Scientist: The target is an ArsR family DNA-binding transcriptional regulator from Actinomycetes: MNDTVRLTEEQAELFATWFHSLADPTRMRILNLLASGEHEMNVGDIVAALGLKQSTTSHHLKVLHDVGFVLRRREGTQTYHSVNRSCLERFPTAADMVMGRFRARSEAVSPGWLAG

The starting antibody Fv, with VH and VL each numbered sequentially: VH: QVQLVQSGAEVKKPGSSVKVSCKASGGTIEVQRISWVRQAPGQGLEWMGWILSYLGKTNYAQKFQGRVIITADESSNTAYMELNSLKSEDTAVYYCAKLSFGIDDDENLDVFFYFAIWGQGTMVTVSS VL: DIVLTQTPLSLPVSLGDQASISCRSSQSLVDSNGNNRLHWYLQKPGQSPKLLIYKASNRASGVPDRFSGSGSGTDFTLKISRVEAEDLGVYFCSQSLDGSSFTFGAGTKLELK

Where do they meet?

Colleague: VH CDR-H3 lies across target helix residues Leu14, Phe15, Trp18 and Arg90, and along the tail around Trp113. CDR-H1 and CDR-H2 reach target Glu13, Thr17, His20 and Asp66. All structures and binding effects here come from prediction, not laboratory measurement.

Scientist: VH Gly102 grazes target Trp113 and Leu114, while VH Leu109 nestles against Phe15, Arg90, Thr93, Ala94 and Met97. What should VH Gly102→Ser/Leu109→Thr do to engagement?

Colleague: Probably weaken it greatly. No reliable pose emerges. Small, polar threonine may suit that largely hydrophobic patch poorly, but the serine could also be responsible.

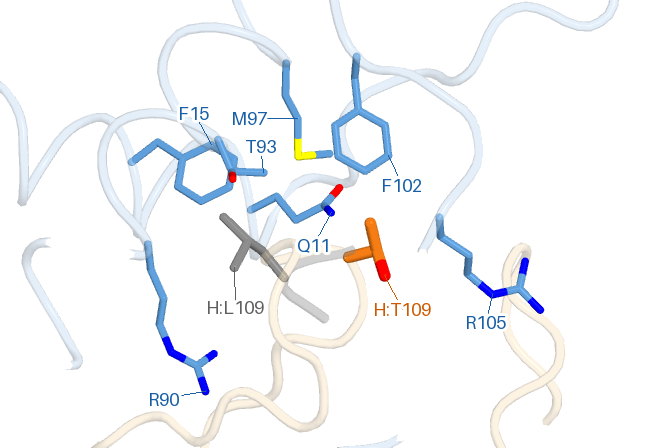
VH Leu109→Thr near target Phe15, Thr93 and Met97, with the old side chain gray, the new orange and target residues blue. Only one of the repeated predictions is pictured each time, with dashes for its possible hydrogen bonds; the text counts only contacts that most of the models share.

Scientist: Does VH Leu109→Tyr alone, at that same patch, make a weaker binder?

Colleague: Yes, weaker in the prediction. Tyrosine reaches target Phe102 but loses Phe15, Ala94 and Met97, suggesting that the patch fits leucine's shape better.

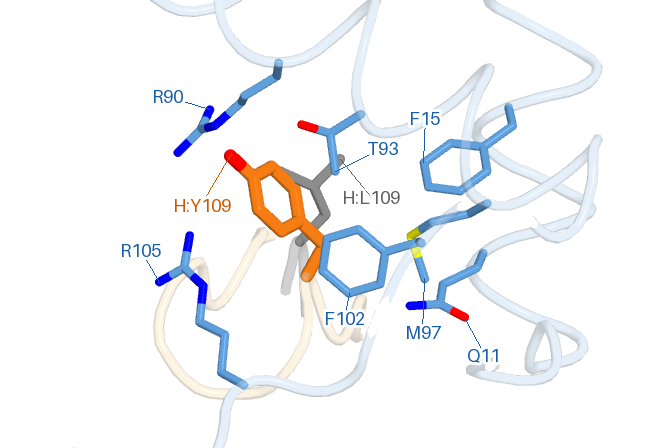
VH Leu109→Tyr near target Phe15, Met97 and Phe102.

Scientist: VH Phe101 rests on target Leu14, Trp18, Trp113 and Ala115. Does Phe101→Tyr leave affinity intact?

Colleague: Predicted affinity actually increases, so this becomes the baseline. The ring keeps its packing and adds hydrogen bonds to target Trp18 and the Val67 backbone. The hydroxyl probably helps by finding polar partners beside a hydrophobic seat.

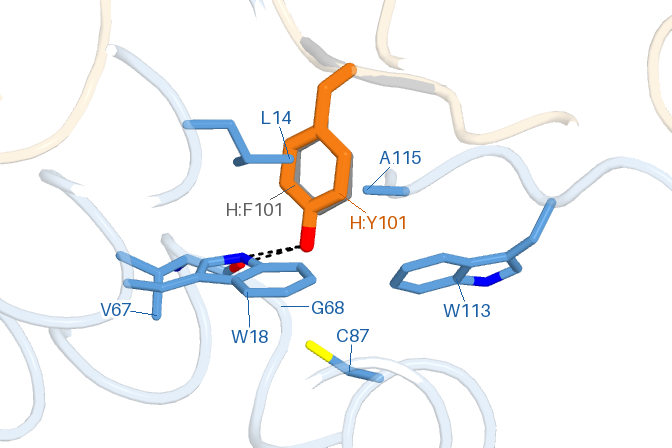
VH Phe101→Tyr among target Leu14, Trp18, Val67 and Trp113.

Scientist: Besides Tyr101, VH Glu30 hydrogen-bonds to target His20, VH Glu107 touches Ser106, and VH Phe112 touches Leu114. Which binds tighter, VH Glu30→Asp/Tyr101→Phe/Glu107→Leu/Phe112→Tyr or the baseline?

Colleague: The baseline, by a wide predicted margin. VH Leu107 finds target Arg103 to Arg105, but VH Asp30 and Tyr112 disengage, and VH Phe101 touches only Glu13 and Leu14. Several losses probably add up.

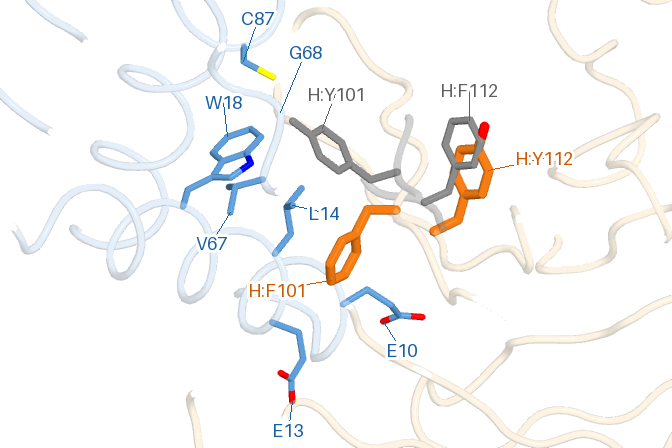
VH Tyr101→Phe/Phe112→Tyr near target Glu13, Leu14 and Trp18.

Scientist: VH Tyr54 contacts target Ala16, Thr17 and His20, VH Asn108 contacts Met97, Phe102 and Arg103, and VL Ser61 skims Leu114. How does VH Tyr54→Ser/Tyr101→Leu/Asn108→Ile with VL Ser61→His compare?

Colleague: It is expected to bind far worse, with no dependable pose. Removing two interface rings may be costly, though no replacement is isolated.

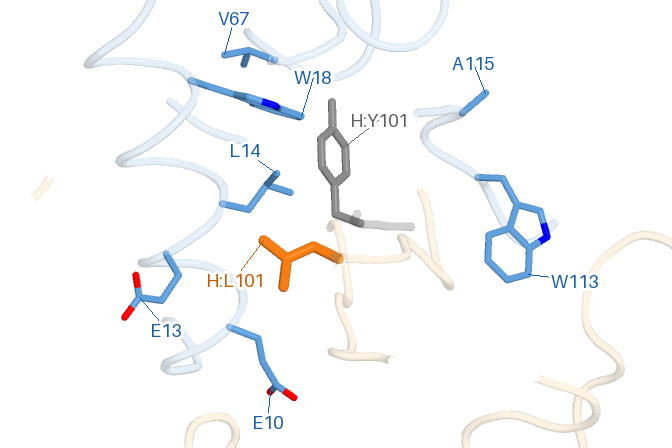
VH Tyr101→Leu near target Leu14, Trp18 and Trp113.

Scientist: VH Asp106 brushes target Ser106 and Val109, and VH Phe113 leans on Glu10. What is your prediction for VH Asp106→Phe/Phe113→Leu?

Colleague: Probably weaker engagement. Neither new residue holds a contact, and VH Tyr101 loses its hydrogen bond to target Trp18, perhaps because the loop resettles.

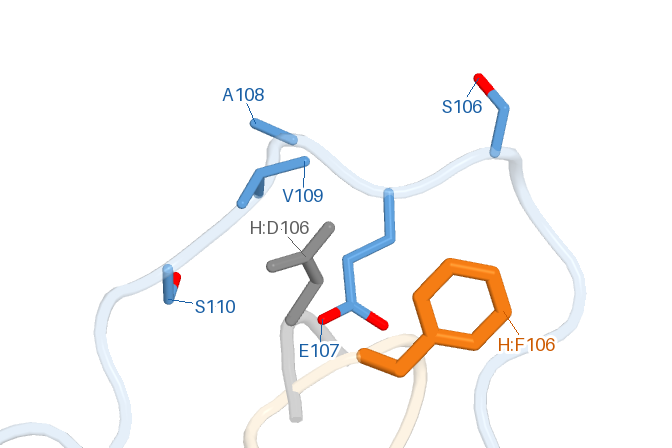
VH Asp106→Phe beside target Ser106 to Ser110.

Scientist: VH Asp110 grazes target Gln11, and VL Ala60 grazes Leu114. Does VH Tyr54→Ser/Asp110→Leu/Phe113→Ile with VL Ala60→Gly weaken binding?

Colleague: Yes, it is modelled as weaker, and the pose shifts. VH Ile113 holds target Glu10, but VH Ser54 keeps only His20, and VH Tyr101 leaves Trp18. Serine is presumably too short for tyrosine's hydrogen bonds to Ala16 and Thr17, though the other replacements may contribute.

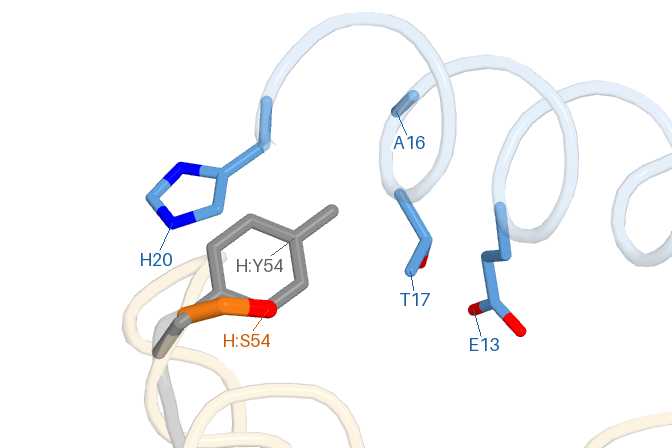
VH Tyr54→Ser beside target Ala16, Thr17 and His20.

Scientist: VH Arg33 forms a salt bridge with target Glu13, and VL Asp98 just reaches Glu9. Is affinity intact after VH Arg33→Lys with VL Asp98→Glu?

Colleague: It actually rises in the prediction, and both replacements join the baseline. Lysine keeps the bridge, VL Glu98 has no steady contact, and VH Trp50 now rests on target Glu13. The smaller cation may make room, but either replacement could be responsible.

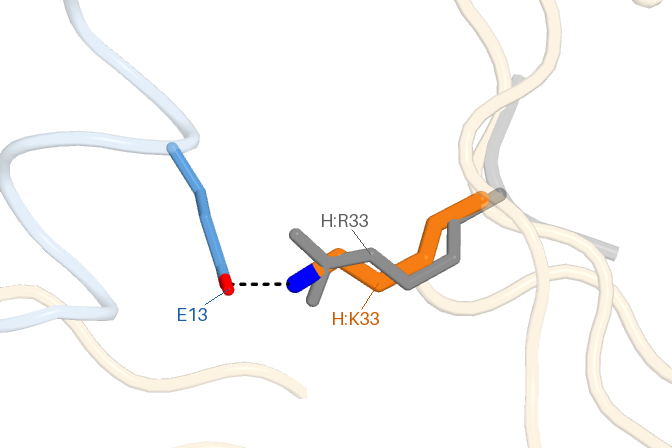
VH Arg33→Lys beside target Glu13.

Scientist: VH Val31 touches target Thr17, Asp66 and Val67, and VH Gln32 skims Asp66. VH Asp106 has no steady partner, and VH Glu107 only brushes the target around Ser106. Which binds tighter, VH Val31→Ile/Gln32→Tyr/Asp106→Pro/Glu107→Pro or the baseline?

Colleague: The mutant is predicted to, and becomes the baseline. VH Ile31 keeps target Asp66 and Val67, VH Tyr32 hydrogen-bonds to the Asp66 backbone, and VH Thr28 gains bonds to Lys62 and Asp66. VH Pro106 meets target Arg90 and Thr93, and VH Pro107 meets Ser106. Prolines may stiffen the loop usefully, but the credit belongs to the set.

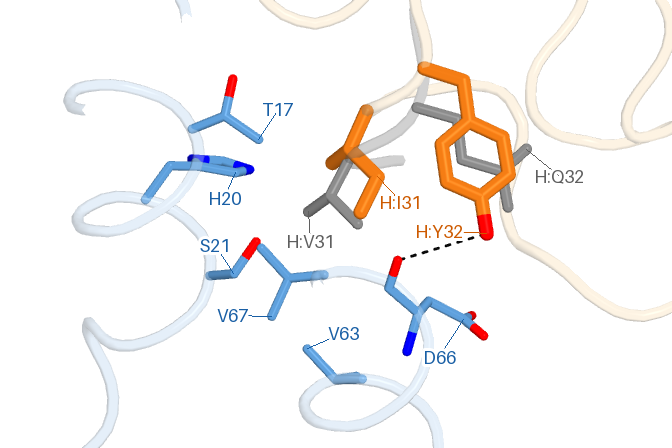
VH Val31→Ile/Gln32→Tyr near target Thr17, Asp66 and Val67.

Scientist: VL Ser96 hardly reaches target Glu10. How does binding compare after Ser96→Tyr?

Colleague: It is predicted to be far worse. Tyrosine presses on Glu10, while VH Thr28 and Ser100 lose hydrogen bonds and others appear. The bulk may nudge the Fv, but the contacts don't explain so large a drop.

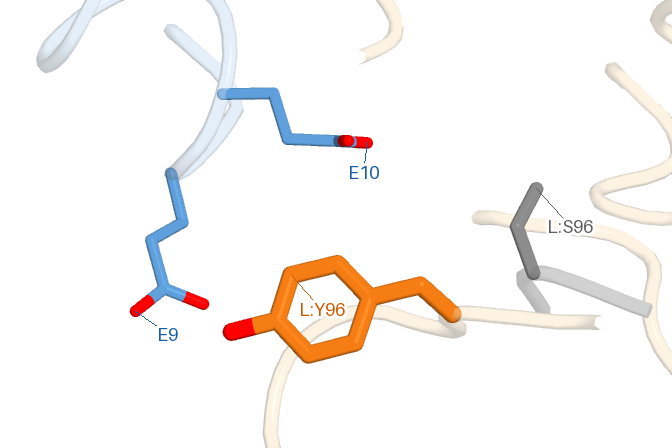
VL Ser96→Tyr beside target Glu9 and Glu10.

Scientist: Next to Pro106, VH Asn108 contacts target Gln11, Arg105 and Ser106. VL Tyr54 holds Pro111 and Leu114, which VL Ser61 skims. What should VH Pro106→Gly/Asn108→Ile with VL Tyr54→Lys/Ser61→Asp do?

Colleague: Probably weaken engagement sharply. The pose shifts, and of the four only VH Ile108 keeps contact, on target Met97 and Phe102. VH Ser100 also releases target Ala115 and Gly116, so a loosened grip on the tail is a plausible cause.

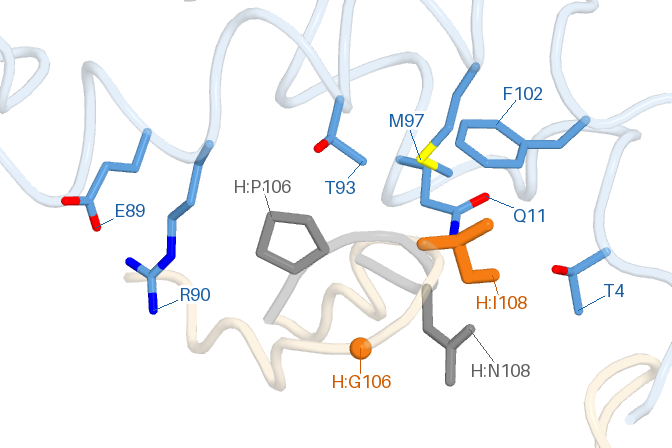
VH Asn108→Ile/Pro106→Gly near target Arg90, Met97 and Phe102.

Scientist: VH Tyr54 still sits on target Thr17, VH Tyr101 on Trp18, VH Asn108 on Ser106 and VH Leu109 on Phe15. Is VH Tyr54→Arg/Tyr101→Met/Asn108→Asp/Leu109→Ile a weaker binder?

Colleague: Yes, far weaker by prediction, with no credible pose. Altering several anchors together probably removes too much fit.

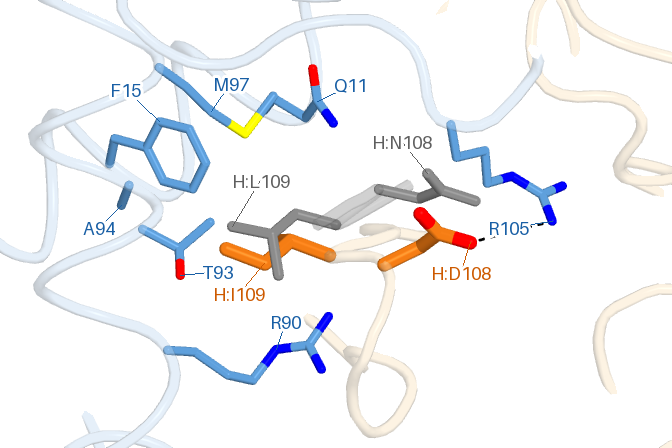
VH Leu109→Ile/Asn108→Asp near target Gln11, Phe15 and Met97.

Scientist: With VH Lys33 paired to target Glu13 and VH Leu109 in its patch, does VH Lys33→Arg/Leu109→Phe preserve affinity?

Colleague: No, predicted affinity drops steeply. Both positions keep their partners, so their contacts don't explain it. VH Thr28 loses hydrogen bonds to target Lys62 and Asp66, which may reflect larger side chains displacing the Fv.

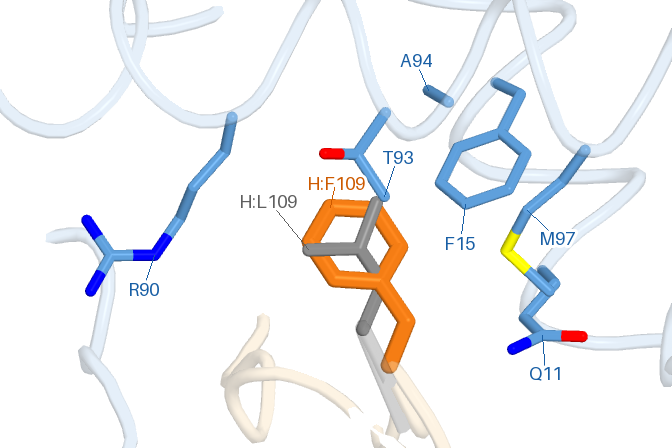
VH Leu109→Phe among target Phe15, Thr93, Ala94 and Met97.

Scientist: VH Tyr32, VH Tyr114 and VL Tyr54 hydrogen-bond to the target backbone at Asp66, Ala115 and Pro111, respectively. Which binds tighter, VH Tyr32→Arg/Leu109→Tyr/Tyr114→Asp with VL Tyr54→Ile, or the baseline?

Colleague: The baseline is predicted to, by far. The mutant has no trustworthy pose. VH Leu109→Tyr was already unfavorable alone, and losing three tyrosines probably compounds that.

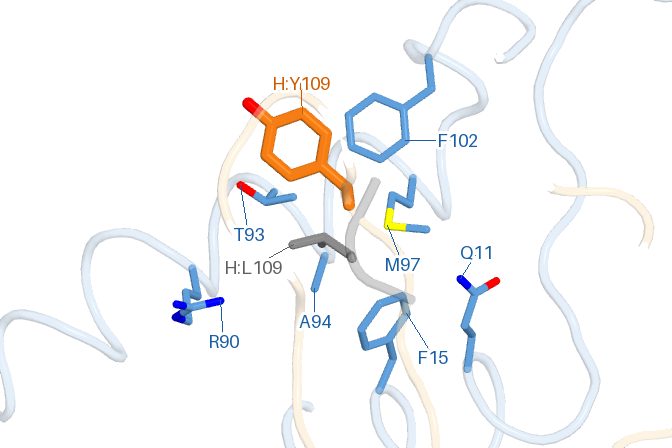
VH Leu109→Tyr near target Phe15, Arg90 and Met97.

Scientist: VL Ser61 only skims target Leu114. How does Ser61→Gly compare?

Colleague: It is expected to bind comparably, and the baseline stays. Glycine skims Leu114 too, so the serine side chain probably contributes little.

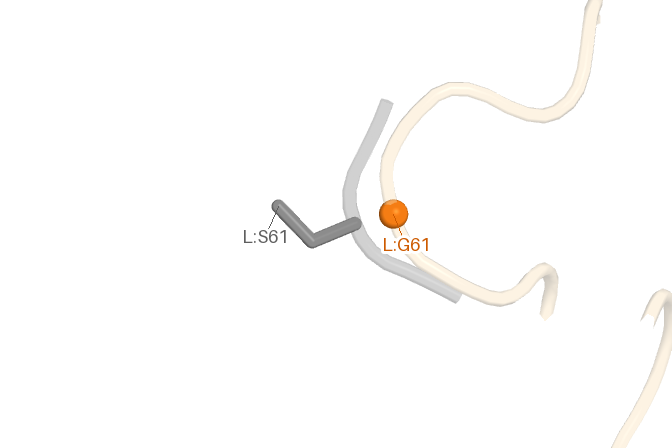
VL Ser61→Gly, with no target residue close enough to be drawn.

Scientist: Which design is best overall?

Colleague: The one carrying VH Val31→Ile/Gln32→Tyr/Arg33→Lys/Phe101→Tyr/Asp106→Pro/Glu107→Pro and VL Asp98→Glu. It has a confident modelled interface and is predicted to bind far better than the starting Fv.

Its sequence: VH: QVQLVQSGAEVKKPGSSVKVSCKASGGTIEIYKISWVRQAPGQGLEWMGWILSYLGKTNYAQKFQGRVIITADESSNTAYMELNSLKSEDTAVYYCAKLSYGIDDPPNLDVFFYFAIWGQGTMVTVSS VL: DIVLTQTPLSLPVSLGDQASISCRSSQSLVDSNGNNRLHWYLQKPGQSPKLLIYKASNRASGVPDRFSGSGSGTDFTLKISRVEAEDLGVYFCSQSLEGSSFTFGAGTKLELK

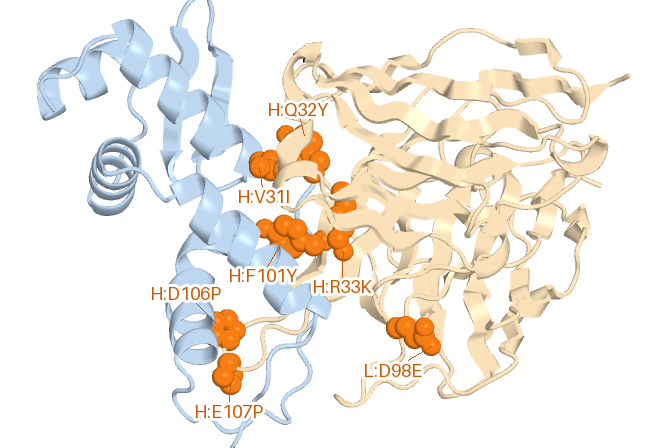
The final complex, with the target pale blue, the binder pale orange and side chains that differ from the start as orange spheres.

Scientist: So what does this target want?

Colleague: The predictions favor leucine at VH 109, against target Phe15, Ala94 and Met97, and tyrosine at VH 101, against Leu14, Trp18 and Trp113, although its hydroxyl bonds don't persist in the final model. They also favor tyrosine at VH 54 for target Thr17 and His20, tyrosine at VL 54 for the tail, lysine at VH 33 for Glu13, and VH Ile31, Tyr32, Pro106 and Pro107 together. Those preferences rest on combined replacements, so they are less certain. The predictions argue against bulk at VL 96, swapping out VH Leu109, and stripping several interface rings at once.